# Side-chain replacements in a minibinder against formamidase

The target was a bacterial formamidase.

Target sequence: MGSSGSMVKPISGFLAALIQYPVPVVESRADIDKQIKQIIKTIHSTKAGYPGLELIVFPEYSTQGLNTKKWTTEEFLCTVPGPETDLFAEACKESEVYGVFSLMERNPDGGEPYNTAIIIDPQGGATRS

Starting binder sequence: MRINLVGLDIKDKEDLEVIAMLAQKIVSYNAKEAEVTHPIDGEPRRFLAKVEGDELNVYELPS

Here is the predicted structure of the unmutated complex.
């Protein structure tokens, strides 16, 4: 029995939402924009439903999906930082949560794109993970 | 779900990166557990997350 653990401390028992999205079907840039809006909407609605929420986590491939043919097309890749991370950062700041996101990031050297995890804090600061 | 730090004294943003990586692995693969090695204060440390009931428990493993 772990009664001596006094797990009443907030750090040992914080609240997180792990969002199980299906991998999106992305056929155009408009589909990516739509998915970003849905992710932002999920951040805000989840925080509204759980005001103590501290962390929200989205799965790999949740933004651009797994369509590797589209990943060779510049319009389907993101920069980090960039317009997409700016939108996620504003959402995390507004809802006062940490967010974990997945982006297919453009490789500036022209090679294979990066499957990048981004952690955004409640002040909107982003860190590549 | 509630995330519990079992016997851990994890600090600041570095600690949250560990939790974020573990949680993302769990949700991405609908997994029951995940493991990462992550530097804390310059030392590689191993962490395990387990889904136990409707909670996610995070433990440190021996190096």

Every structure and binding outcome here came from computation, not from measurement.

## K13->L + A20->V + S28->R

The first variant, K13->L + A20->V + S28->R, was a much poorer predicted binder than its parent, the starting design. All three sites lay on the binder's first helix. K13 had formed a salt bridge with target D121, A20 had rested against target V100 and I119, and S28 had hydrogen-bonded to the backbone of target E60. The variant could not be placed reliably on the target, so crowding by the larger valine or arginine was only a possible explanation.

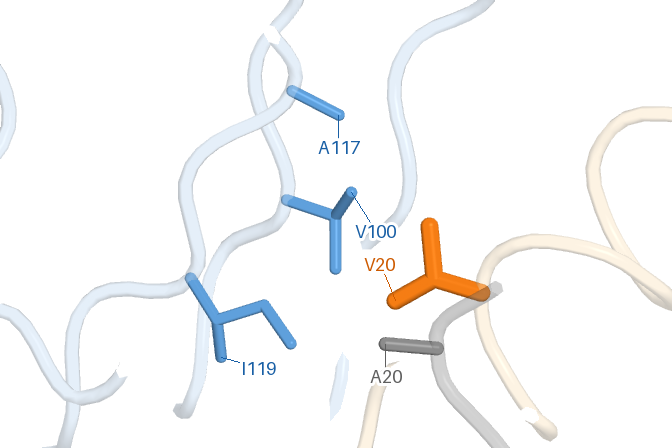
A20->V beside target V100, A117 and I119, with the old side chain gray, the new one orange and target residues blue. Each close-up shows one of several predicted models, with close polar atoms joined by dashes; the text counts only contacts that most of the models share.

## R2->D + Q24->M + V27->L

R2->D + Q24->M + V27->L gave a much better predicted binder, which became the parent. On the helix, Q24 had touched target V57 and V100 and hydrogen-bonded to the F58 backbone; methionine lay instead against target E60, F101, S102 and A117. L27 kept valine's contacts and added target V57 and F58. On the first strand, D2 lost arginine's hydrogen bond to target G13. A flexible, nonpolar methionine plausibly suited its surroundings, but the three effects could not be separated.

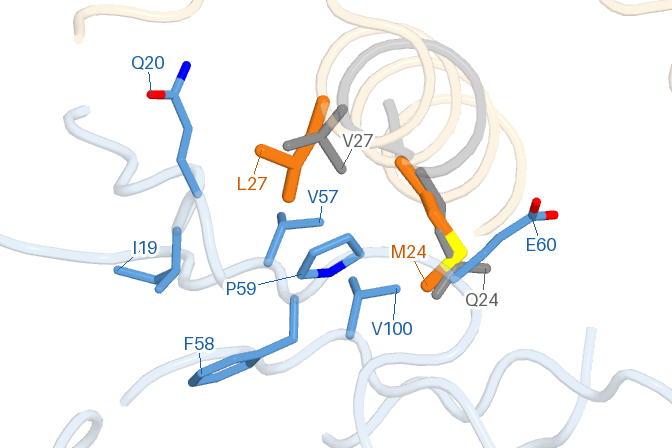
Q24->M + V27->L among target I19, Q20, V57 to E60 and V100.

## D2->R + L5->A + L8->K

With D2->R + L5->A + L8->K, the design was a much poorer predicted binder, and the parent stayed. Binder L5 had paired its backbone with target S12 and leaned on target F14, and alanine did neither. R2 made contact with target F14, while loop position 8 only grazed target S12 before and after. Removing leucine's nonpolar bulk from beside the aromatic ring seemed the likeliest cost.

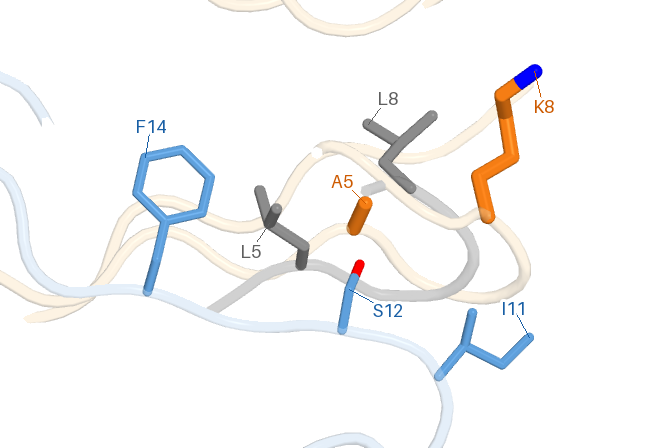
L5->A + L8->K near target I11, S12 and F14.

## N4->H + L5->F + K11->W

Next came N4->H + L5->F + K11->W, a much poorer predicted binder. Of the three old residues, only L5 had been closely engaged, and none of the new ones held a consistent contact. The binder shifted, separating its I3 from target F14 and its I10 from target Y98. The added rings may not have fitted the original arrangement.

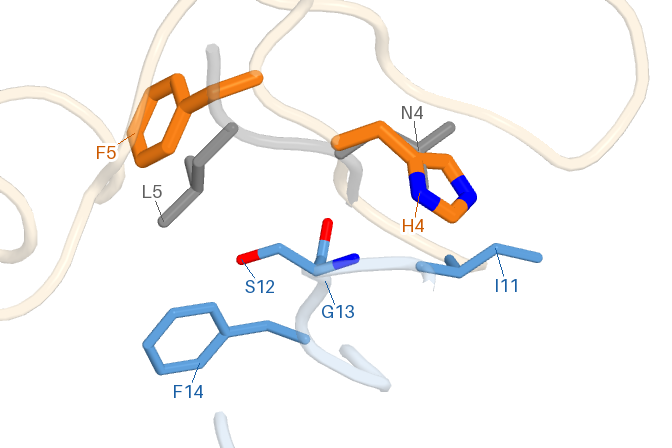
N4->H + L5->F alongside target I11 to F14.

## A20->F + M24->K + P62->E

A20->F + M24->K + P62->E produced a much poorer predicted binder, with no dependable placement on the target. Phenylalanine may have been too large for the space alanine occupied against target V100 and I119, and lysine would have brought a charge toward target F101 and A117. Binder P62, near the chain's end, had made no lasting contact and was a less obvious suspect.

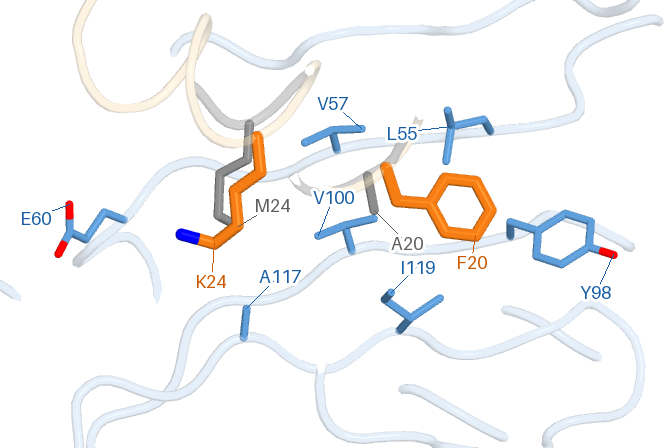
A20->F + M24->K with target residues including V57, E60, V100, A117 and I119.

## I3->V + L5->S + P62->T

The variant I3->V + L5->S + P62->T was a poorer predicted binder. Valine, one carbon smaller than isoleucine, kept the backbone hydrogen bond and side-chain contact with target F14 but no longer reached target A16. Serine gave up leucine's hold on target S12 and F14, and T62 merely brushed the target's N-terminal stretch. Both strand replacements removed nonpolar surface, which probably loosened the fit.

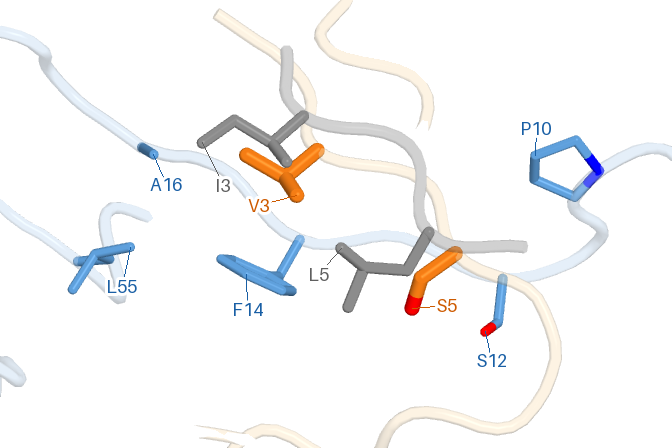
I3->V + L5->S near target P10, S12, F14, A16 and L55.

## L8->Y

On its own, L8->Y made a much poorer predicted binder. This loop position hardly met the target: leucine skimmed target S12, and tyrosine skimmed target I11. Nearby, binder I10 lost its contact with target Y98, so tyrosine may have disturbed the loop. The direct contacts did not explain so large a drop.

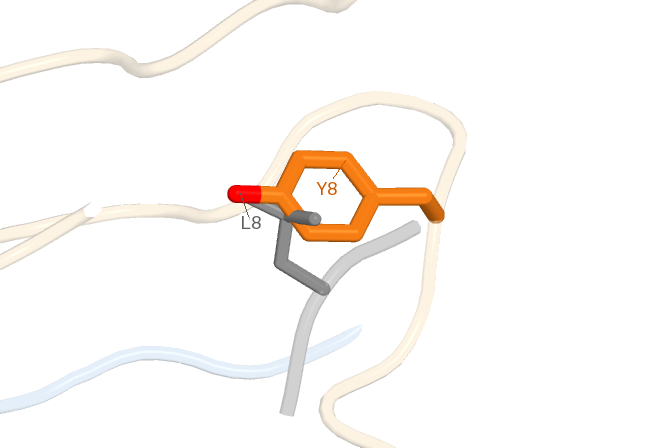
L8->Y, with the old binder superimposed on the new pose and no target residue near enough to draw.

## D2->K + L16->M + A20->V

A much poorer predicted binder came from D2->K + L16->M + A20->V. Position 2 stayed marginal. Binder L16 had spanned target Y98 and I119, whereas methionine kept only Y98. V20 retained alanine's partners, but along the helix E17 lost target I119, A23 lost target V57, and M24 traded target S102 for V57. A branched valine might have nudged the helix out of place, although methionine could also have contributed.

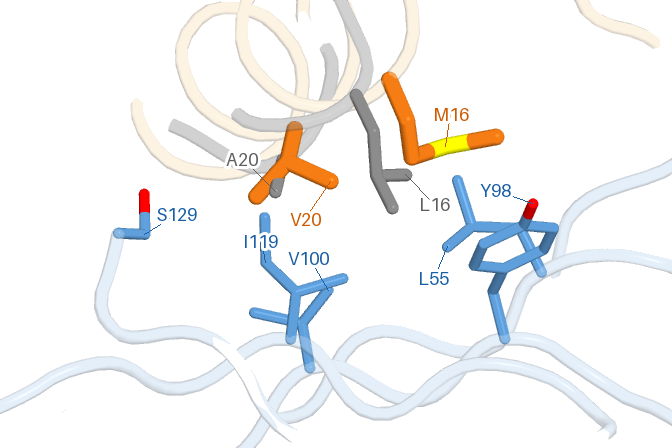
L16->M + A20->V among target L55, Y98, V100, I119 and S129.

## I10->V + K11->I + E17->M

I10->V + K11->I + E17->M proved a much poorer predicted binder. In the binder's loop, I10 had bridged target F14 and Y98, and neither V10 nor its new neighbor held on to the target. On the helix, M17 kept target I119 and added T127 and S129, while binder K13 lost T127. Those gains apparently did not make up for uncovering two aromatic rings.

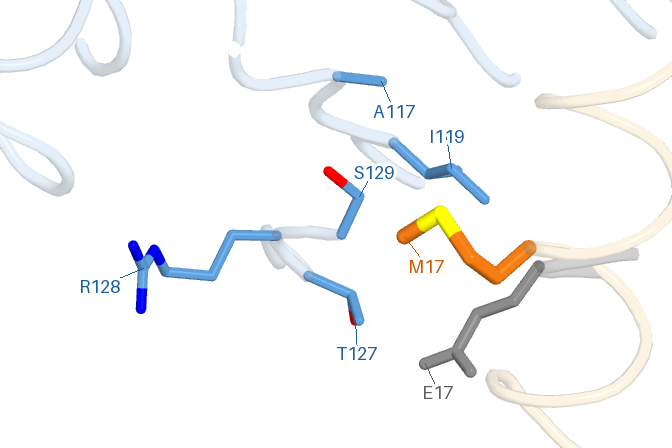
E17->M beside target A117, I119 and T127 to S129.

## V6->T + L27->V + L48->K

V6->T + L27->V + L48->K was a better predicted binder and took over as parent. Returning to valine at 27 gave up target V57 and F58, but binder I26 regained target L18 and binder N30 recovered its hydrogen bond to target Q20. T6 lost valine's contact with target K9, and position 48, on the third strand, had no regular partner either way. The smaller residue at 27 may have let the helix end settle, though no variant tested it alone.

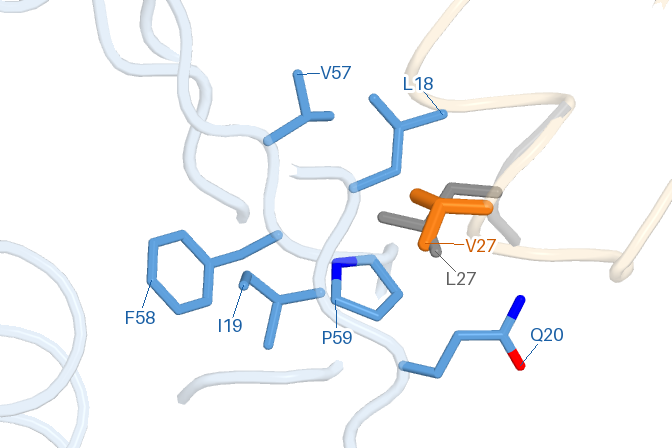
L27->V against target L18 to Q20 and V57 to F58 and P59.

## D2->R

The single replacement D2->R yielded a better predicted binder and was carried forward. Aspartate had only grazed target F14 and L15. Arginine, the starting residue, hydrogen-bonded to the backbone of target G13 and lay against F14, plausibly because it offers both a long aliphatic stem and hydrogen-bond donors. This suggested that the earlier loss with D2->R + L5->A + L8->K had come from the other two replacements.

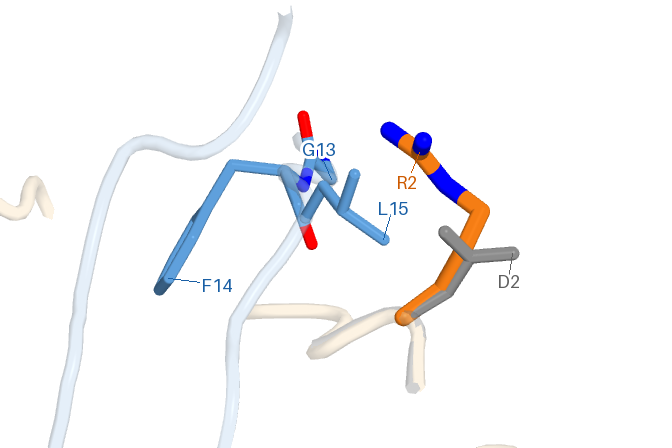
D2->R next to target G13, F14 and L15.

## N4->R + M24->L + I26->V

N4->R + M24->L + I26->V was neither a better nor a poorer predicted binder, so the parent stayed. R4 reached target I11, where asparagine had only skimmed S12 and G13, and V26 kept target L18. Leucine at 24 retained target E60 and exchanged methionine's other partners for P59 and V100. Another sizeable nonpolar residue seemed acceptable there, unless opposing effects had cancelled.

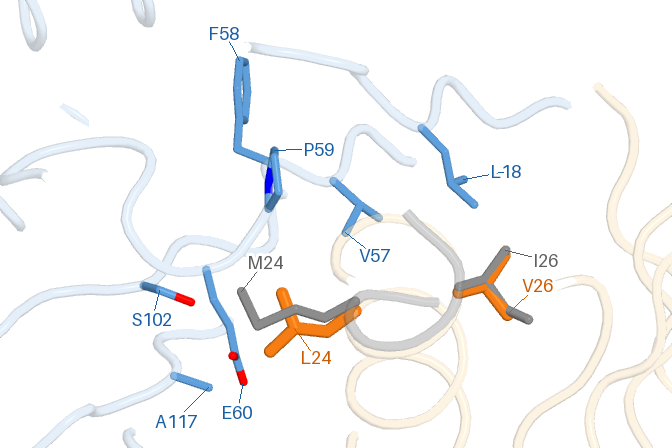
M24->L + I26->V with target L18, V57 to E60, S102 and A117.

## G7->D + L16->I + M24->A

Combining G7->D + L16->I + M24->A gave a much poorer predicted binder. Alanine lost all of methionine's partners and only brushed target V57. Aspartate lost the backbone hydrogen bond between binder G7 and target P10, perhaps because the loop needed glycine's flexibility. I16 swapped target I119 for F14, and hydrogen bonds from binder R2 and Y29 also disappeared. Any of the three replacements could have contributed.

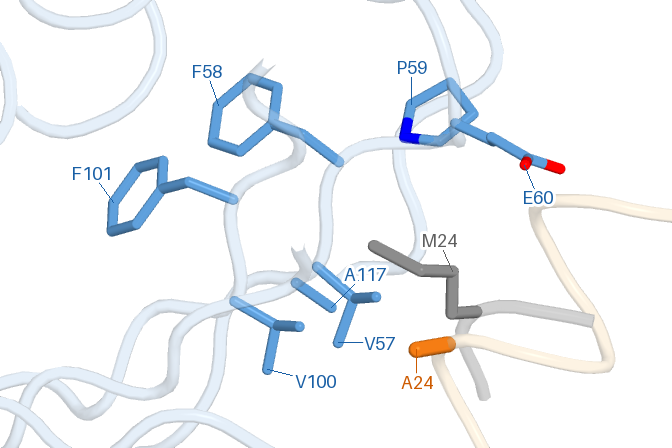
M24->A amid target V57 to E60, V100, F101 and A117.

## L5->H + T6->D + I10->Y

L5->H + T6->D + I10->Y emerged as a much poorer predicted binder. Histidine still touched target F14 but lost the backbone pairing with S12. Aspartate lost the contact with target I11 that T6 made in this parent. Tyrosine kept target F14 and Y98 and added a hydrogen bond to target E54. One reading was that an extra bond from the loop could not offset a loosened strand.

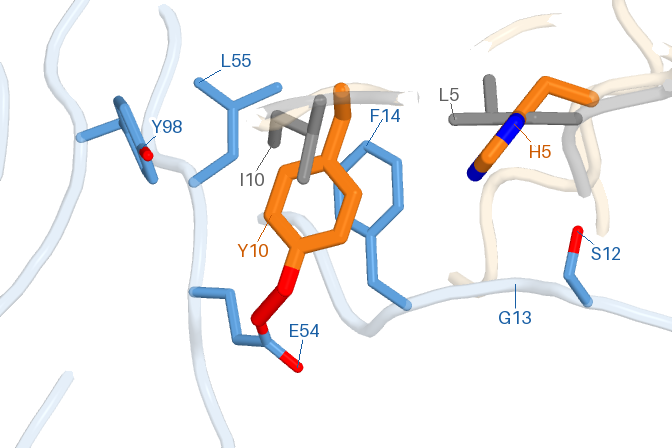
L5->H + I10->Y near target S12 to F14, E54, L55 and Y98.

## I26->S

I26->S alone was a poorer predicted binder. Isoleucine, late in the binder's helix, had rested on target L18, which serine scarcely reached. Valine had preserved that contact in an earlier variant, so the position appeared to need enough nonpolar surface to cover the target's leucine.

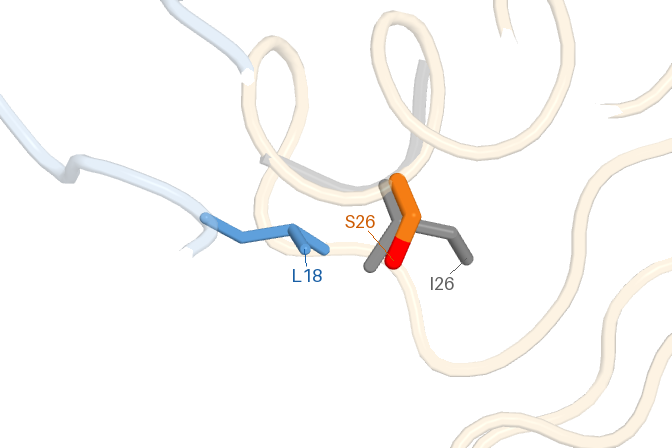
I26->S opposite target L18.

## K13->Q

K13->Q left the design about as good a predicted binder as the parent, and it was not kept. Lysine had made only glancing contact with target T127, and glutamine formed a hydrogen bond to it. Such a bond may bring little when both partners could bond to water instead.

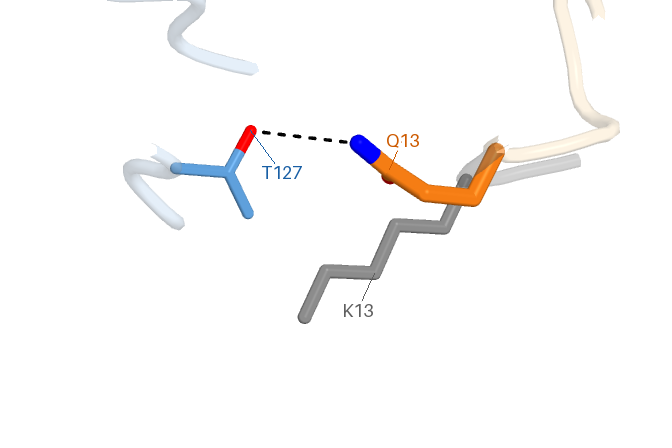
K13->Q beside target T127.

## I10->L + I19->V + M21->R

With I10->L + I19->V + M21->R, the result was a comparable predicted binder, and the parent remained. Leucine preserved the bridge between target F14 and Y98 that the shorter valine had lost earlier. Binder position 19 still only skimmed target F14 and L55, as position 21 did target S129. Their slight involvement probably explained why even a new charge was tolerated.

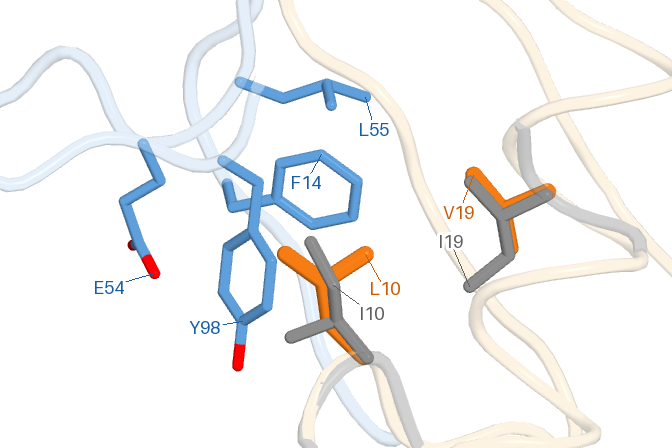
I10->L + I19->V with target F14, E54, L55 and Y98.

## L16->F + A23->S + S28->Q

L16->F + A23->S + S28->Q made a much poorer predicted binder. Phenylalanine added target L55 and V100 to leucine's partners, S23 stayed on target V57, and Q28 kept the bond to the target E60 backbone. However, binder A20 lost target I119, and binder M24 and Y29 both lost target E60. The bulky ring may have gained local contacts at the expense of the rest of the helix, though its effect was not isolated.

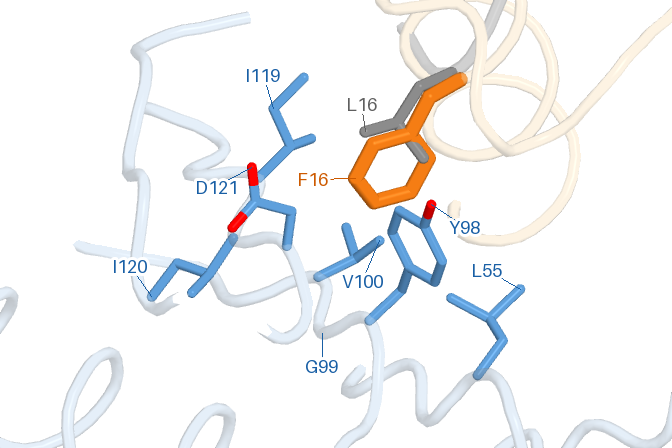
L16->F among target L55, Y98 to V100 and I119 to D121.

## I3->N

The replacement I3->N resulted in a much poorer predicted binder. Isoleucine had paired its backbone with target F14 and set its side chain against F14 and A16, whereas asparagine kept no stable contact. The binder moved, its M1 lost target A16 and L18, and its R2 lost the bond to target G13. Since asparagine is similar in size but polar, the nonpolar side chain probably held the strand in position for backbone pairing.

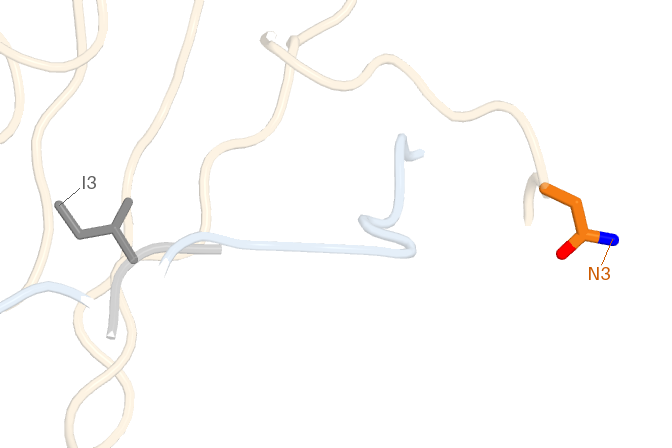
I3->N, with the old binder overlaid on the new pose and no target residue within drawing range.

## The overall design and what the target wanted

The best design was the parent established by D2->R alone. It differed from the start by V6->T + Q24->M + L48->K and was a much better predicted binder, with a confidently modelled interface.

Final binder sequence: MRINLTGLDIKDKEDLEVIAMLAMKIVSYNAKEAEVTHPIDGEPRRFKAKVEGDELNVYELPS

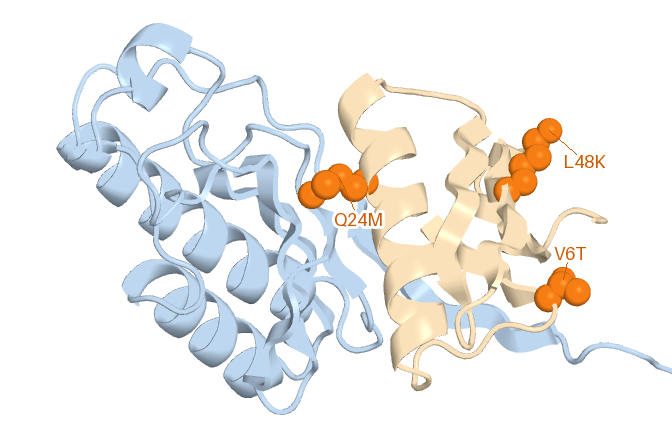
The final complex, with the target pale blue, the binder pale orange and side chains that differ from the start as orange spheres.

The predictions favored a binder whose M1, I3, L5 and G7 paired backbones with target A16, F14, S12 and P10. Single replacements supported arginine over aspartate at binder position 2, isoleucine over asparagine at 3, and leucine over tyrosine at 8. Combined replacements pointed, less firmly, to leucine at 5 and to isoleucine or leucine at 10, spanning target F14 and Y98.

Along the binder's helix, the favored pattern was leucine at 16, small alanines at 20 and 23, methionine or perhaps leucine at 24, and branched nonpolar residues at 26 and 27 against target L18. Of these, only position 26 was tested alone. Binder S28, Y29 and N30 completed the interface with hydrogen bonds to target E60 and Q20.

The predictions disfavored variants with small or polar residues at binder positions 3, 5 and 26, extra bulk at 16 or 20, or alanine or lysine at 24. Above all, they favored keeping strand, loop and helix seated together over adding contacts at any one spot.